Mutating a minibinder against a Salmonella beta strand repeat protein

An aspartate, with a second aspartate and a glutamate nearby, marked the acidic end of a patch of loops on the target, an autotransporter-associated beta strand repeat-containing protein from Salmonella enterica. The starting design was a three-helix minibinder of 75 residues. All structures and changes in binding described here were computed, and none was checked by experiment.

Target sequence: ILTQQDGSTLTADLTATSGPAIRAKNVNLDGTLNVASPASQEPIRSTDDLISLALIESDNAISGDFDDITINGNAMNPDAFITVVGQKNVNDTHYDLVETLTWYADRDNAAIDAHGTFNLADADDSFTVNTVLENVDANSGWNGQSLTKTGAGTLILNAENTYTGSTTISEGTLIATNVEALGTGNVTDNATLEMNTGGDFDNAISGSGQVVKSGDKTLTLSGANSYSGATT

Starting binder: SVVIAKDVMAYYKANPEALATKEAMQQQLQDMEKNADPKSPEDKQRVKDFSDELRAYRKEIRQAIEELKEAAESQ

The two are predicted to dock like this:
């Protein structure tokens, strides 16, 4: 029997490389999950770099959950666009520690609340989203549907995204690699939108920023209140 | 070179109703988003369903343009 009391802390080590850190017949969770992570890690550059760690396997359904998740003893920065969640399987017999986009944090027990803001603070920062961004139910006042890009770095959207809210580019660069990458909402571009694709980009674009065409194929911008010839 | 096969805007010049319909759907989606009750699962589903209709219409247009490009190249 594993029982975590309110006010207790269980520490999980992200360097673990074999099966679940804990096996028990019955598991009852409460208190804090503290994630121990080494100071020097490889940079996370894309959704393909996000990892999952098997933490707990229980013979019977796991009851409860942790009240809080900390990283090296500290609260996680609520503005991070990557977070950590505790994830139960469909039968509640496995508990995994999973790195995920903060966009999806409210699907699980998360270190921080979900939001749609991608802040890449340094100009040399780059992050690639290869997974689909869709509308979510969010608990924190974010609408679950809108993407905000800020910071001097570069966000790259490779998936055919289906979110219906707006896209706002406040600083740095957002690169779309297909004409479906920005969902169906309007785009407010106050910095740089780079279109590395050909075809017909239908979303309405407004704002004071620039639109840059890259790649070899011809792009047409056909959105309302906006028309530009293709850049080759 | 084949200008018609490369020019999406040539399609819209020949088919102005397609552009007008797409723009109307985009505006309606924006209005639906603004007016949706964030606590209403039904409103959220209506927005998603309309967004899917718009995406399907965009795909129909892109397919029609590709068919015209292929026909022009085979001449």
């Amino acid at each position: 029997i594993l029982t975590q009391q309110d006010g207790s802390t269980l520490t999980a080590d992200l360097t673990a490389t074999s099966g679940p850190a804990i096996r028990a017949k019955n598991v009852n969770l409460d208190g804090t999950l503290n994630v121990a992570s080494p100071a020097s890690q490889e940079p996370i550059r894309s959704t393909d770099d996000l990892i999952s760690l098997a933490l707990i396997e229980s013979d019977n359904a796991i009851s409860g959950d942790f009240d809080d998740i900390t990283i090296n003893g500290n609260a996680m920065n609520p503005d991070a666009f990557i977070t950590v969640v505790g994830q139960k399987n469909v039968n509640d017999t496995h508990y995994d520690l999973v790195e995920t986009l903060t966009w999806y944090a409210d699907r699980d027990n998360a270190a921080i609340d979900a939001h749609g803001t991608f802040n890449l603070a340094d100009a040399d920062d780059s992050f690639t989203v290869n997974t689909v961004l869709e509308n979510v139910d969010a608990n924190s006042g974010w609408n679950g549907q809108s993407l905000t890009k800020t910071g001097a770095g570069t966000l790259i959207l490779n998936a055919e995204n289906t979110y219906t809210g707006s896209t706002t580019i406040s600083e740095g660069t957002l690169i779309a690699t297909n004409v479906e990458a920005l969902g169906t909402g309007n785009v407010t571009d106050n910095a740089t939108l780079e279109m590395n694709t050909g075809g017909d980009f239908d979303n309405a674009i407004s704002g004071s920023g620039q639109v840059v065409k890259s790649g070899d194929k011809t792009l047409t911008l056909s959105g309302a209140n906006s028309y530009s010839g293709a850049t080759t | 070179s084949v200008v018609i096969a490369k020019d999406v805007m040539a399609y819209y010049k020949a088919n102005p109703e397609a552009l007008a319909t797409k723009e109307a759907m985009q505006q309606q989606l924006q209005d639906m988003e603004k007016n949706a009750d964030p606590k209403s699962p039904e409103d959220k589903q209506r927005v998603k369903d309309f967004s899917d209709e718009l995406r399907a219409y965009r795909k129909e247009i892109r397919q029609a343009i590709e068919e015209l490009k292929e026909a022009a190249e085979s001449q």

Below, residues numbered above 100 belong to the target and all others to the binder. Initially, Lys22, Arg58 and Arg62 formed salt bridges with that aspartate, Asp202. Helices 2 and 3 also covered Thr164 and Thr184, while helix 1 reached Asp200 and Thr220. Each candidate was compared with its parent, the best design up to that point.

Carrying lysine 6 to glutamate, lysine 22 to aspartate and glutamate 23 to glutamine, the first candidate was predicted to bind far worse than its parent. No reliable bound arrangement emerged. Lys6 had lacked a steady partner and Glu23 had only grazed the target, but Lys22 had bridged Asp200 and Asp202 and hydrogen-bonded to Ser222. An aspartate there probably replaced attraction with repulsion.

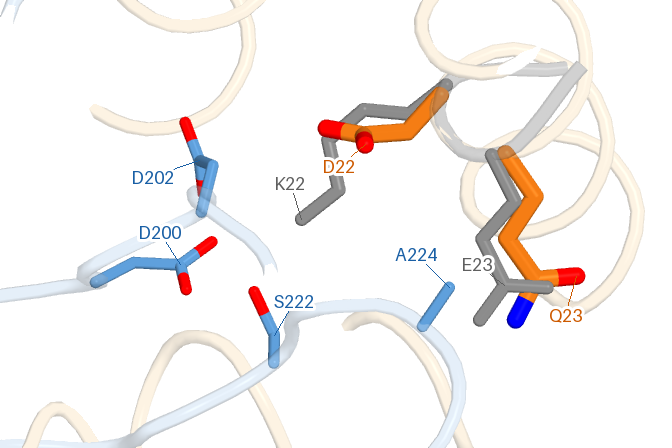
Lysine 22 to aspartate and glutamate 23 to glutamine, overlaid on the parent's pose near Asp200, Asp202 and Ser222, with old side chains gray, new ones orange and target residues blue. In every panel, a dashed line is a polar contact in that particular model; some don't hold up in repeat predictions, and the text doesn't count them.

Introducing leucine 19 to methionine and glutamate 33 to aspartate, both in helix 2, sharply lowered predicted binding and left the binder's placement uncertain. Leu19 had only brushed Ser222, while Glu33 had hydrogen-bonded to Thr164. The shorter aspartate may have fallen out of reach, but that hardly explained so large a loss.

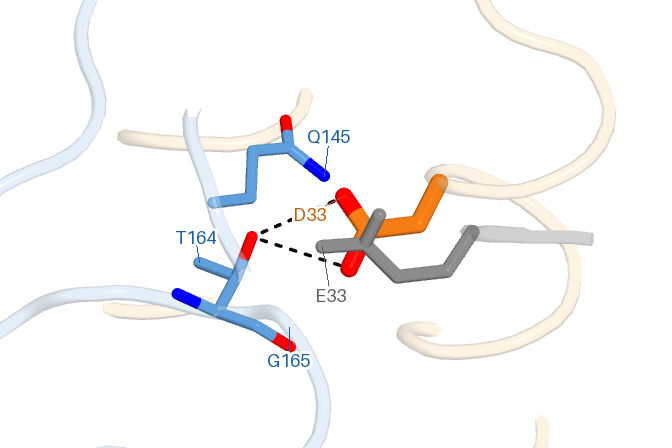
Glutamate 33 to aspartate, beside Gln145, Thr164 and Gly165.

With arginine 58 to phenylalanine and arginine 62 to glutamine in place, the target was predicted to be engaged far less well. Both helix 3 arginines had paired with Asp202, and Arg62 also with Glu180. No credible complex formed in the model, presumably because neutral side chains could not balance these acids.

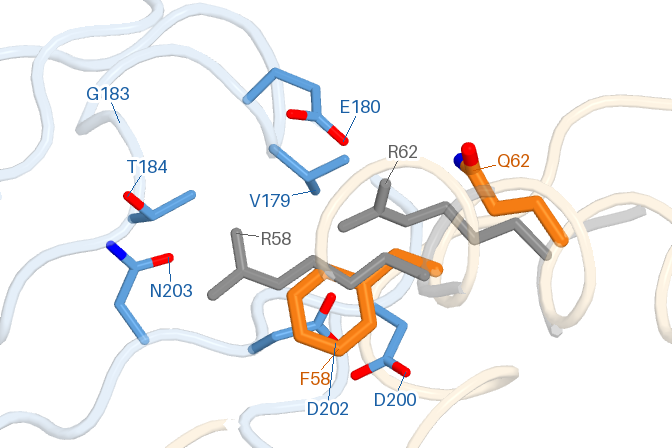
Arginine 58 to phenylalanine and arginine 62 to glutamine, overlaid near Glu180, Asp200 and Asp202.

Once the binder acquired serine 51 to threonine and arginine 58 to asparagine, the complex was expected to be much less stable, and its geometry was unresolved. Asparagine could not keep the salt bridge to Asp202, and threonine's extra methyl may have crowded Thr184, the hydrogen-bond partner of Ser51. Either could have been responsible.

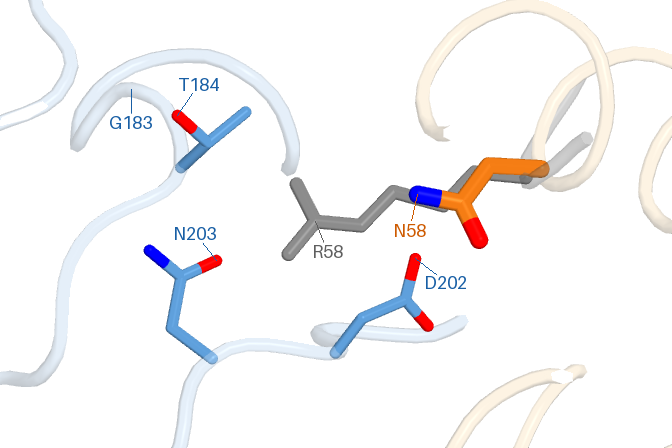
Arginine 58 to asparagine, overlaid near Thr184 and Asp202.

Carrying glutamine 30 to isoleucine and glutamate 33 to isoleucine, the binder was severely impaired in predicted binding and could not be placed reliably. Gln30 had hydrogen-bonded to Asn186, and Glu33 to Thr164. Hydrocarbon at both positions may have left this polar surface unsatisfied.

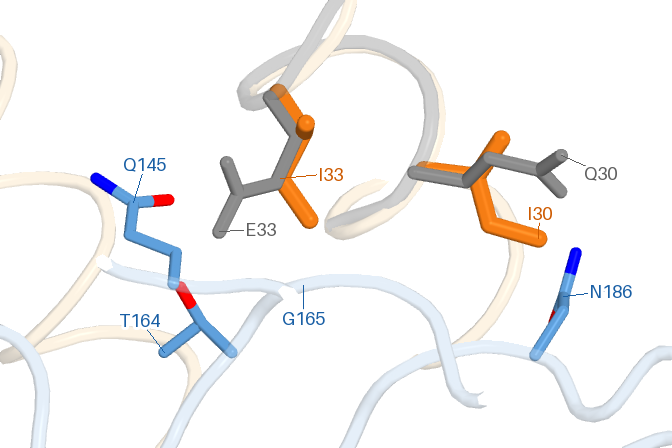
Glutamine 30 and glutamate 33 to isoleucine, overlaid near Thr164 and Asn186.

Introducing glutamine 26 to serine and valine 47 to isoleucine raised predicted binding, and this candidate became the parent. In helix 2, Ser26 gave up a hydrogen bond to the Asp202 backbone and merely skimmed Asn186. In helix 3, Ile47 rested against Thr164 as valine had, and Lys59 gained a salt bridge to Glu180. The helices may have settled more favorably, though neither mutation was tested alone.

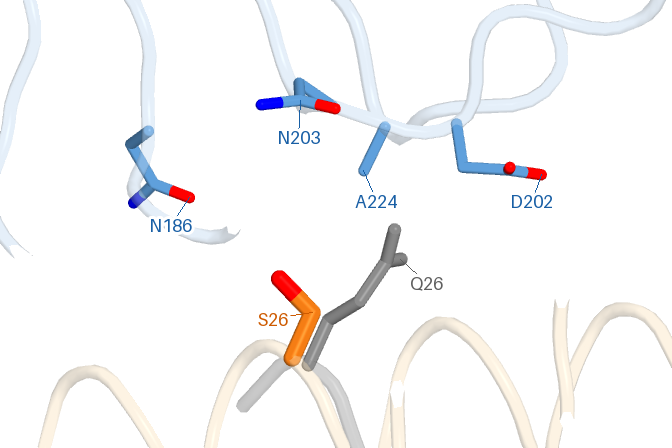
Glutamine 26 to serine, beside Asn186 and Asp202.

With lysine 22 to histidine and glutamate 33 to histidine in place, modelled engagement was far poorer, with no dependable binding position. Glu33 had been hydrogen-bonding to Gln145 and Thr164. At position 22, histidine, shorter than lysine and mostly neutral, was probably a poor partner for Asp200 and Asp202.

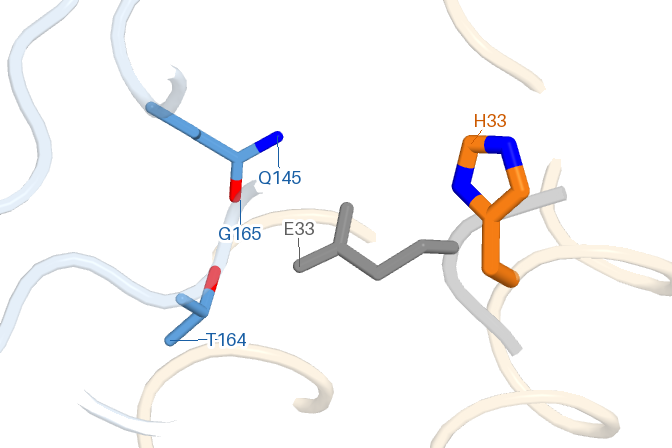
Glutamate 33 to histidine, overlaid near Gln145 and Thr164.

After the binder acquired lysine 6 to glutamate, glutamate 23 to glutamine and lysine 44 to asparagine, the complex was predicted to be more stable, and all three were kept. Gln23 gained a hydrogen bond to the Ser222 backbone. Asn44, in helix 3, traded a salt bridge with Asp137 for a hydrogen bond to Gln145, while Glu6 found no steady partner. Elsewhere, Pro38 met Asn143 and the Lys59 bridge to Glu180 disappeared. Two of these mutations had appeared in the first candidate, which pointed to Asp22 as the cause of that loss.

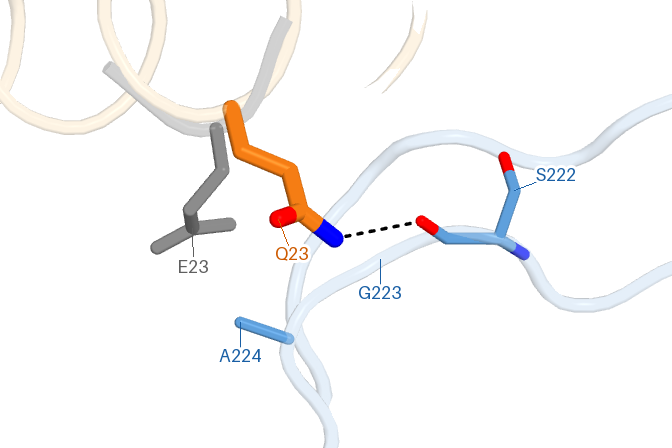
Glutamate 23 to glutamine, beside Ser222, Gly223 and Ala224.

Carrying isoleucine 4 to proline, serine 51 to glycine and aspartate 52 to leucine, the binder was predicted to bind much more weakly. Pro4, in the opening loop, lost a light contact with the stretch from Thr218 to Thr220. Gly51 lost the hydrogen bond to Thr184, Arg55 also stopped leaning on that threonine, and Leu52 made no lasting contact. A looser hold on Thr184 plausibly contributed, as did glycine's tendency to destabilize helices.

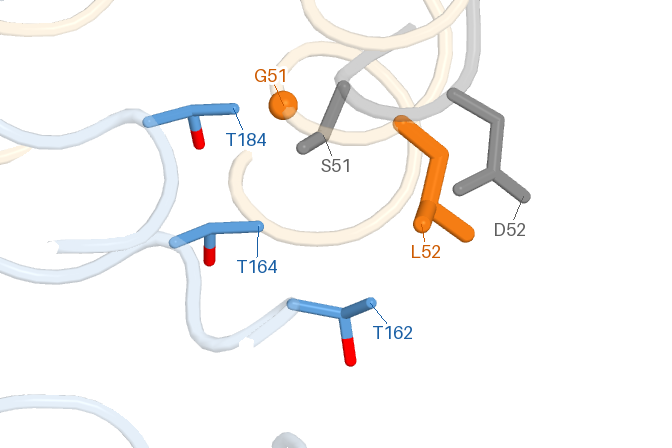
Serine 51 to glycine and aspartate 52 to leucine, beside Thr162, Thr164 and Thr184.

Introducing lysine 22 to tyrosine and arginine 55 to methionine greatly lowered computed binding, leaving no trustworthy model of the complex. Neither replacement could form salt bridges, as Lys22 had with the aspartates and Arg55 with Glu180. Lost positive charge was again the likely cause.

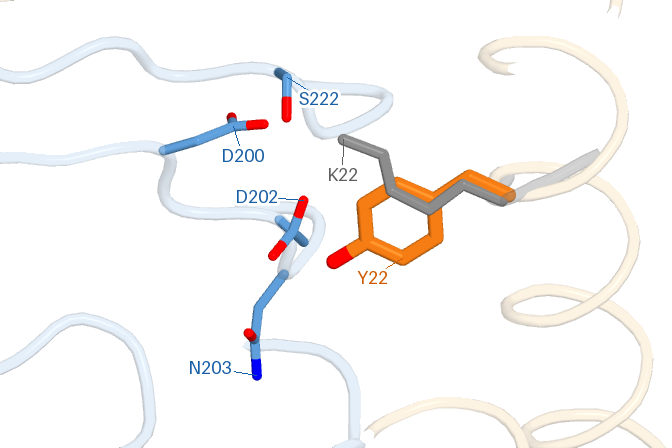
Lysine 22 to tyrosine, overlaid near Asp200, Asp202 and Ser222.

With tyrosine 12 to leucine and arginine 58 to isoleucine in place, the target was expected to be held far more weakly, and no clear docking emerged. Tyr12, in helix 1, had hydrogen-bonded to Asp200, while Arg58 had bridged Glu180 and Asp202. Aliphatic side chains presumably offered these carboxylates little.

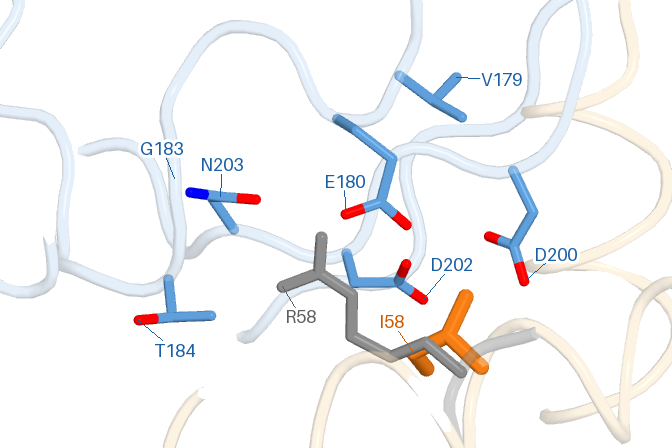
Arginine 58 to isoleucine, overlaid near Glu180 and Asp202.

When the binder acquired isoleucine 4 to lysine, proline 38 to tryptophan and isoleucine 47 to serine, the modelled complex was about as stable as before, so the parent stayed. Trp38, in a loop, lay against Asn143 as proline had, Lys4 grazed Thr218, and Ser47 lost most of the packing on Thr164. Helix 1 gained contacts with Asp200 and Thr220, which may have compensated.

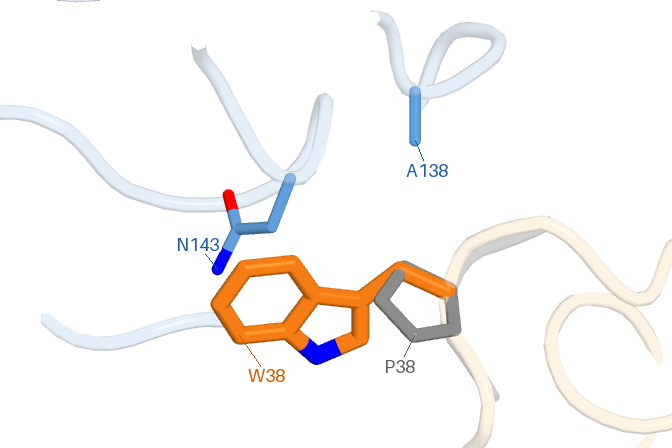
Proline 38 to tryptophan, beside Ala138 and Asn143.

Carrying alanine 5 to glycine and valine 8 to alanine, the binder improved in predicted binding and became the parent. Ala8, in helix 1, still sat against Thr220. Gly5, in the preceding loop, lost both packing on Thr218 and a backbone hydrogen bond to Thr220, and Leu54 no longer rested on Thr184. The contacts did not explain the gain.

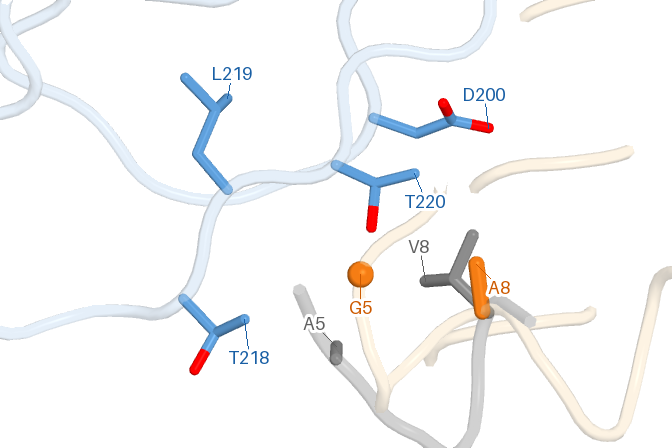
Alanine 5 to glycine and valine 8 to alanine, beside Thr218, Leu219 and Thr220.

Introducing valine 2 to isoleucine, arginine 58 to lysine and lysine 59 to glutamate lowered predicted binding steeply and left the binding mode undefined. Val2 and Lys59 had been marginal contacts, whereas Arg58 had lain against Asp202. Lysine kept the charge but perhaps missed arginine's reach and flat tip, and Glu59 may have repelled Glu180.

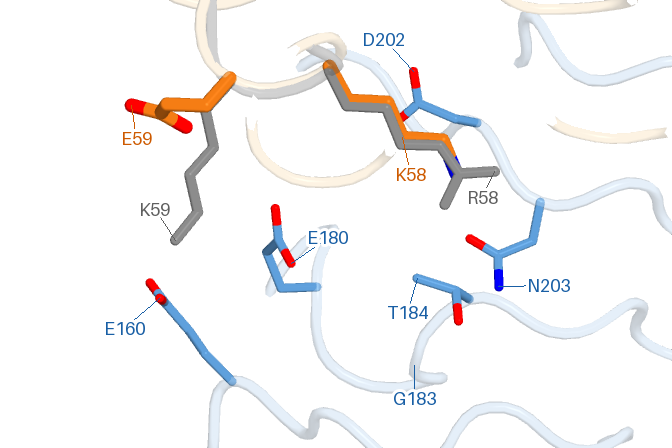
Arginine 58 to lysine and lysine 59 to glutamate, overlaid near Glu160, Glu180 and Asp202.

With isoleucine 4 to proline and glutamate 33 to leucine in place, the target was predicted to be engaged about as well as by the parent, which was retained. Pro4 gave up packing on Thr220, and Leu33 lost the hydrogen bond to Thr164. That bond therefore seemed dispensable here, so earlier losses involving position 33 may have reflected the particular replacements or their companion mutations.

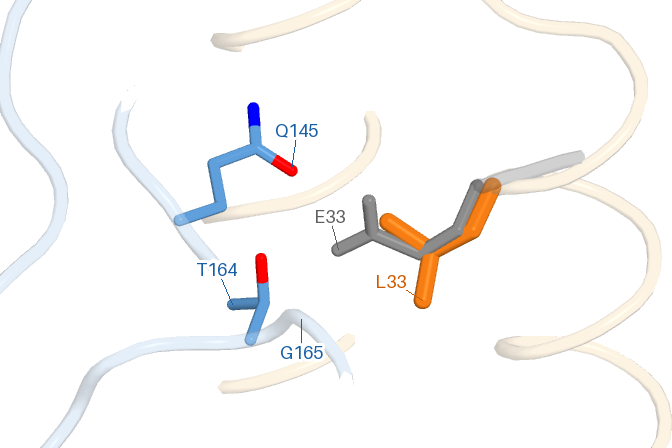
Glutamate 33 to leucine, beside Gln145, Thr164 and Gly165.

Once the binder acquired serine 51 to glycine and aspartate 52 to leucine, this time without Pro4, the complex was predicted to be less stable, and the parent stayed. Leu52 now reached Thr162, but Thr184 again lost its hydrogen bond from position 51 and its packing with Arg55. The new contacts apparently did not repay that cost.

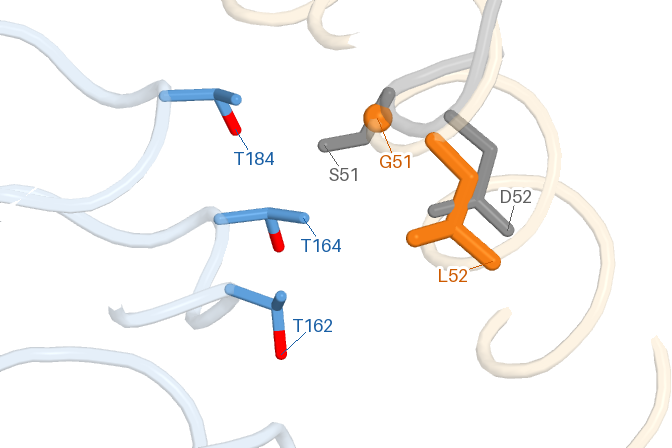
Serine 51 to glycine and aspartate 52 to leucine, near Thr162, Thr164 and Thr184.

The best design overall was thus the candidate that added Gly5 and Ala8 to the inherited Glu6, Gln23, Ser26, Asn44 and Ile47. It was predicted to bind far better than the start, with a confidently modelled interface.

Final binder: SVVIGEDAMAYYKANPEALATKQAMSQQLQDMEKNADPKSPEDNQRIKDFSDELRAYRKEIRQAIEELKEAAESQ

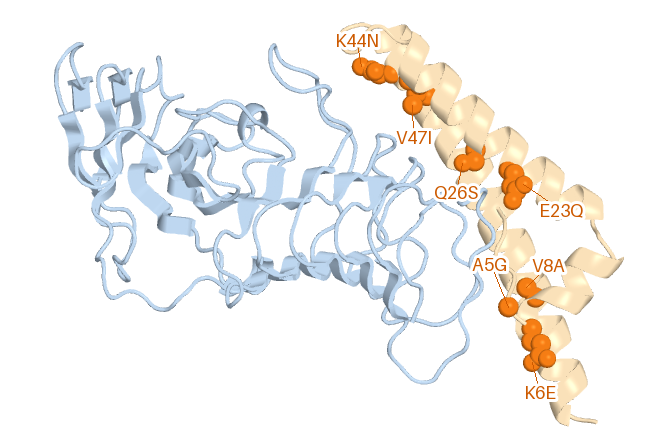
The whole final complex, with the target pale blue, the binder pale orange and side chains that differ from the start as orange spheres.

Above all, the predictions favored long, positively charged side chains facing the target's Glu180, Asp200 and Asp202, supplied by Lys22, Arg55, Arg58 and Arg62. Every candidate that altered one of these fared far worse, though always alongside other mutations. Around them, the favored design placed hydrogen-bonding groups: Ser51 at Thr184, Tyr12 at Asp200, Gln23 at Ser222, Gln30 at Asn186 and Asn44 at Gln145. Small residues at positions 5 and 8 together suited the surface near Thr220, where the binder's opening loop made backbone hydrogen bonds to Leu221 and Asn225. Positions 4, 33, 38 and 47 tolerated some substitutions. The predictions argued against neutralizing the basic residues, adding acids opposite the acidic patch, making positions 30 and 33 both isoleucine, and pairing glycine at 51 with leucine at 52.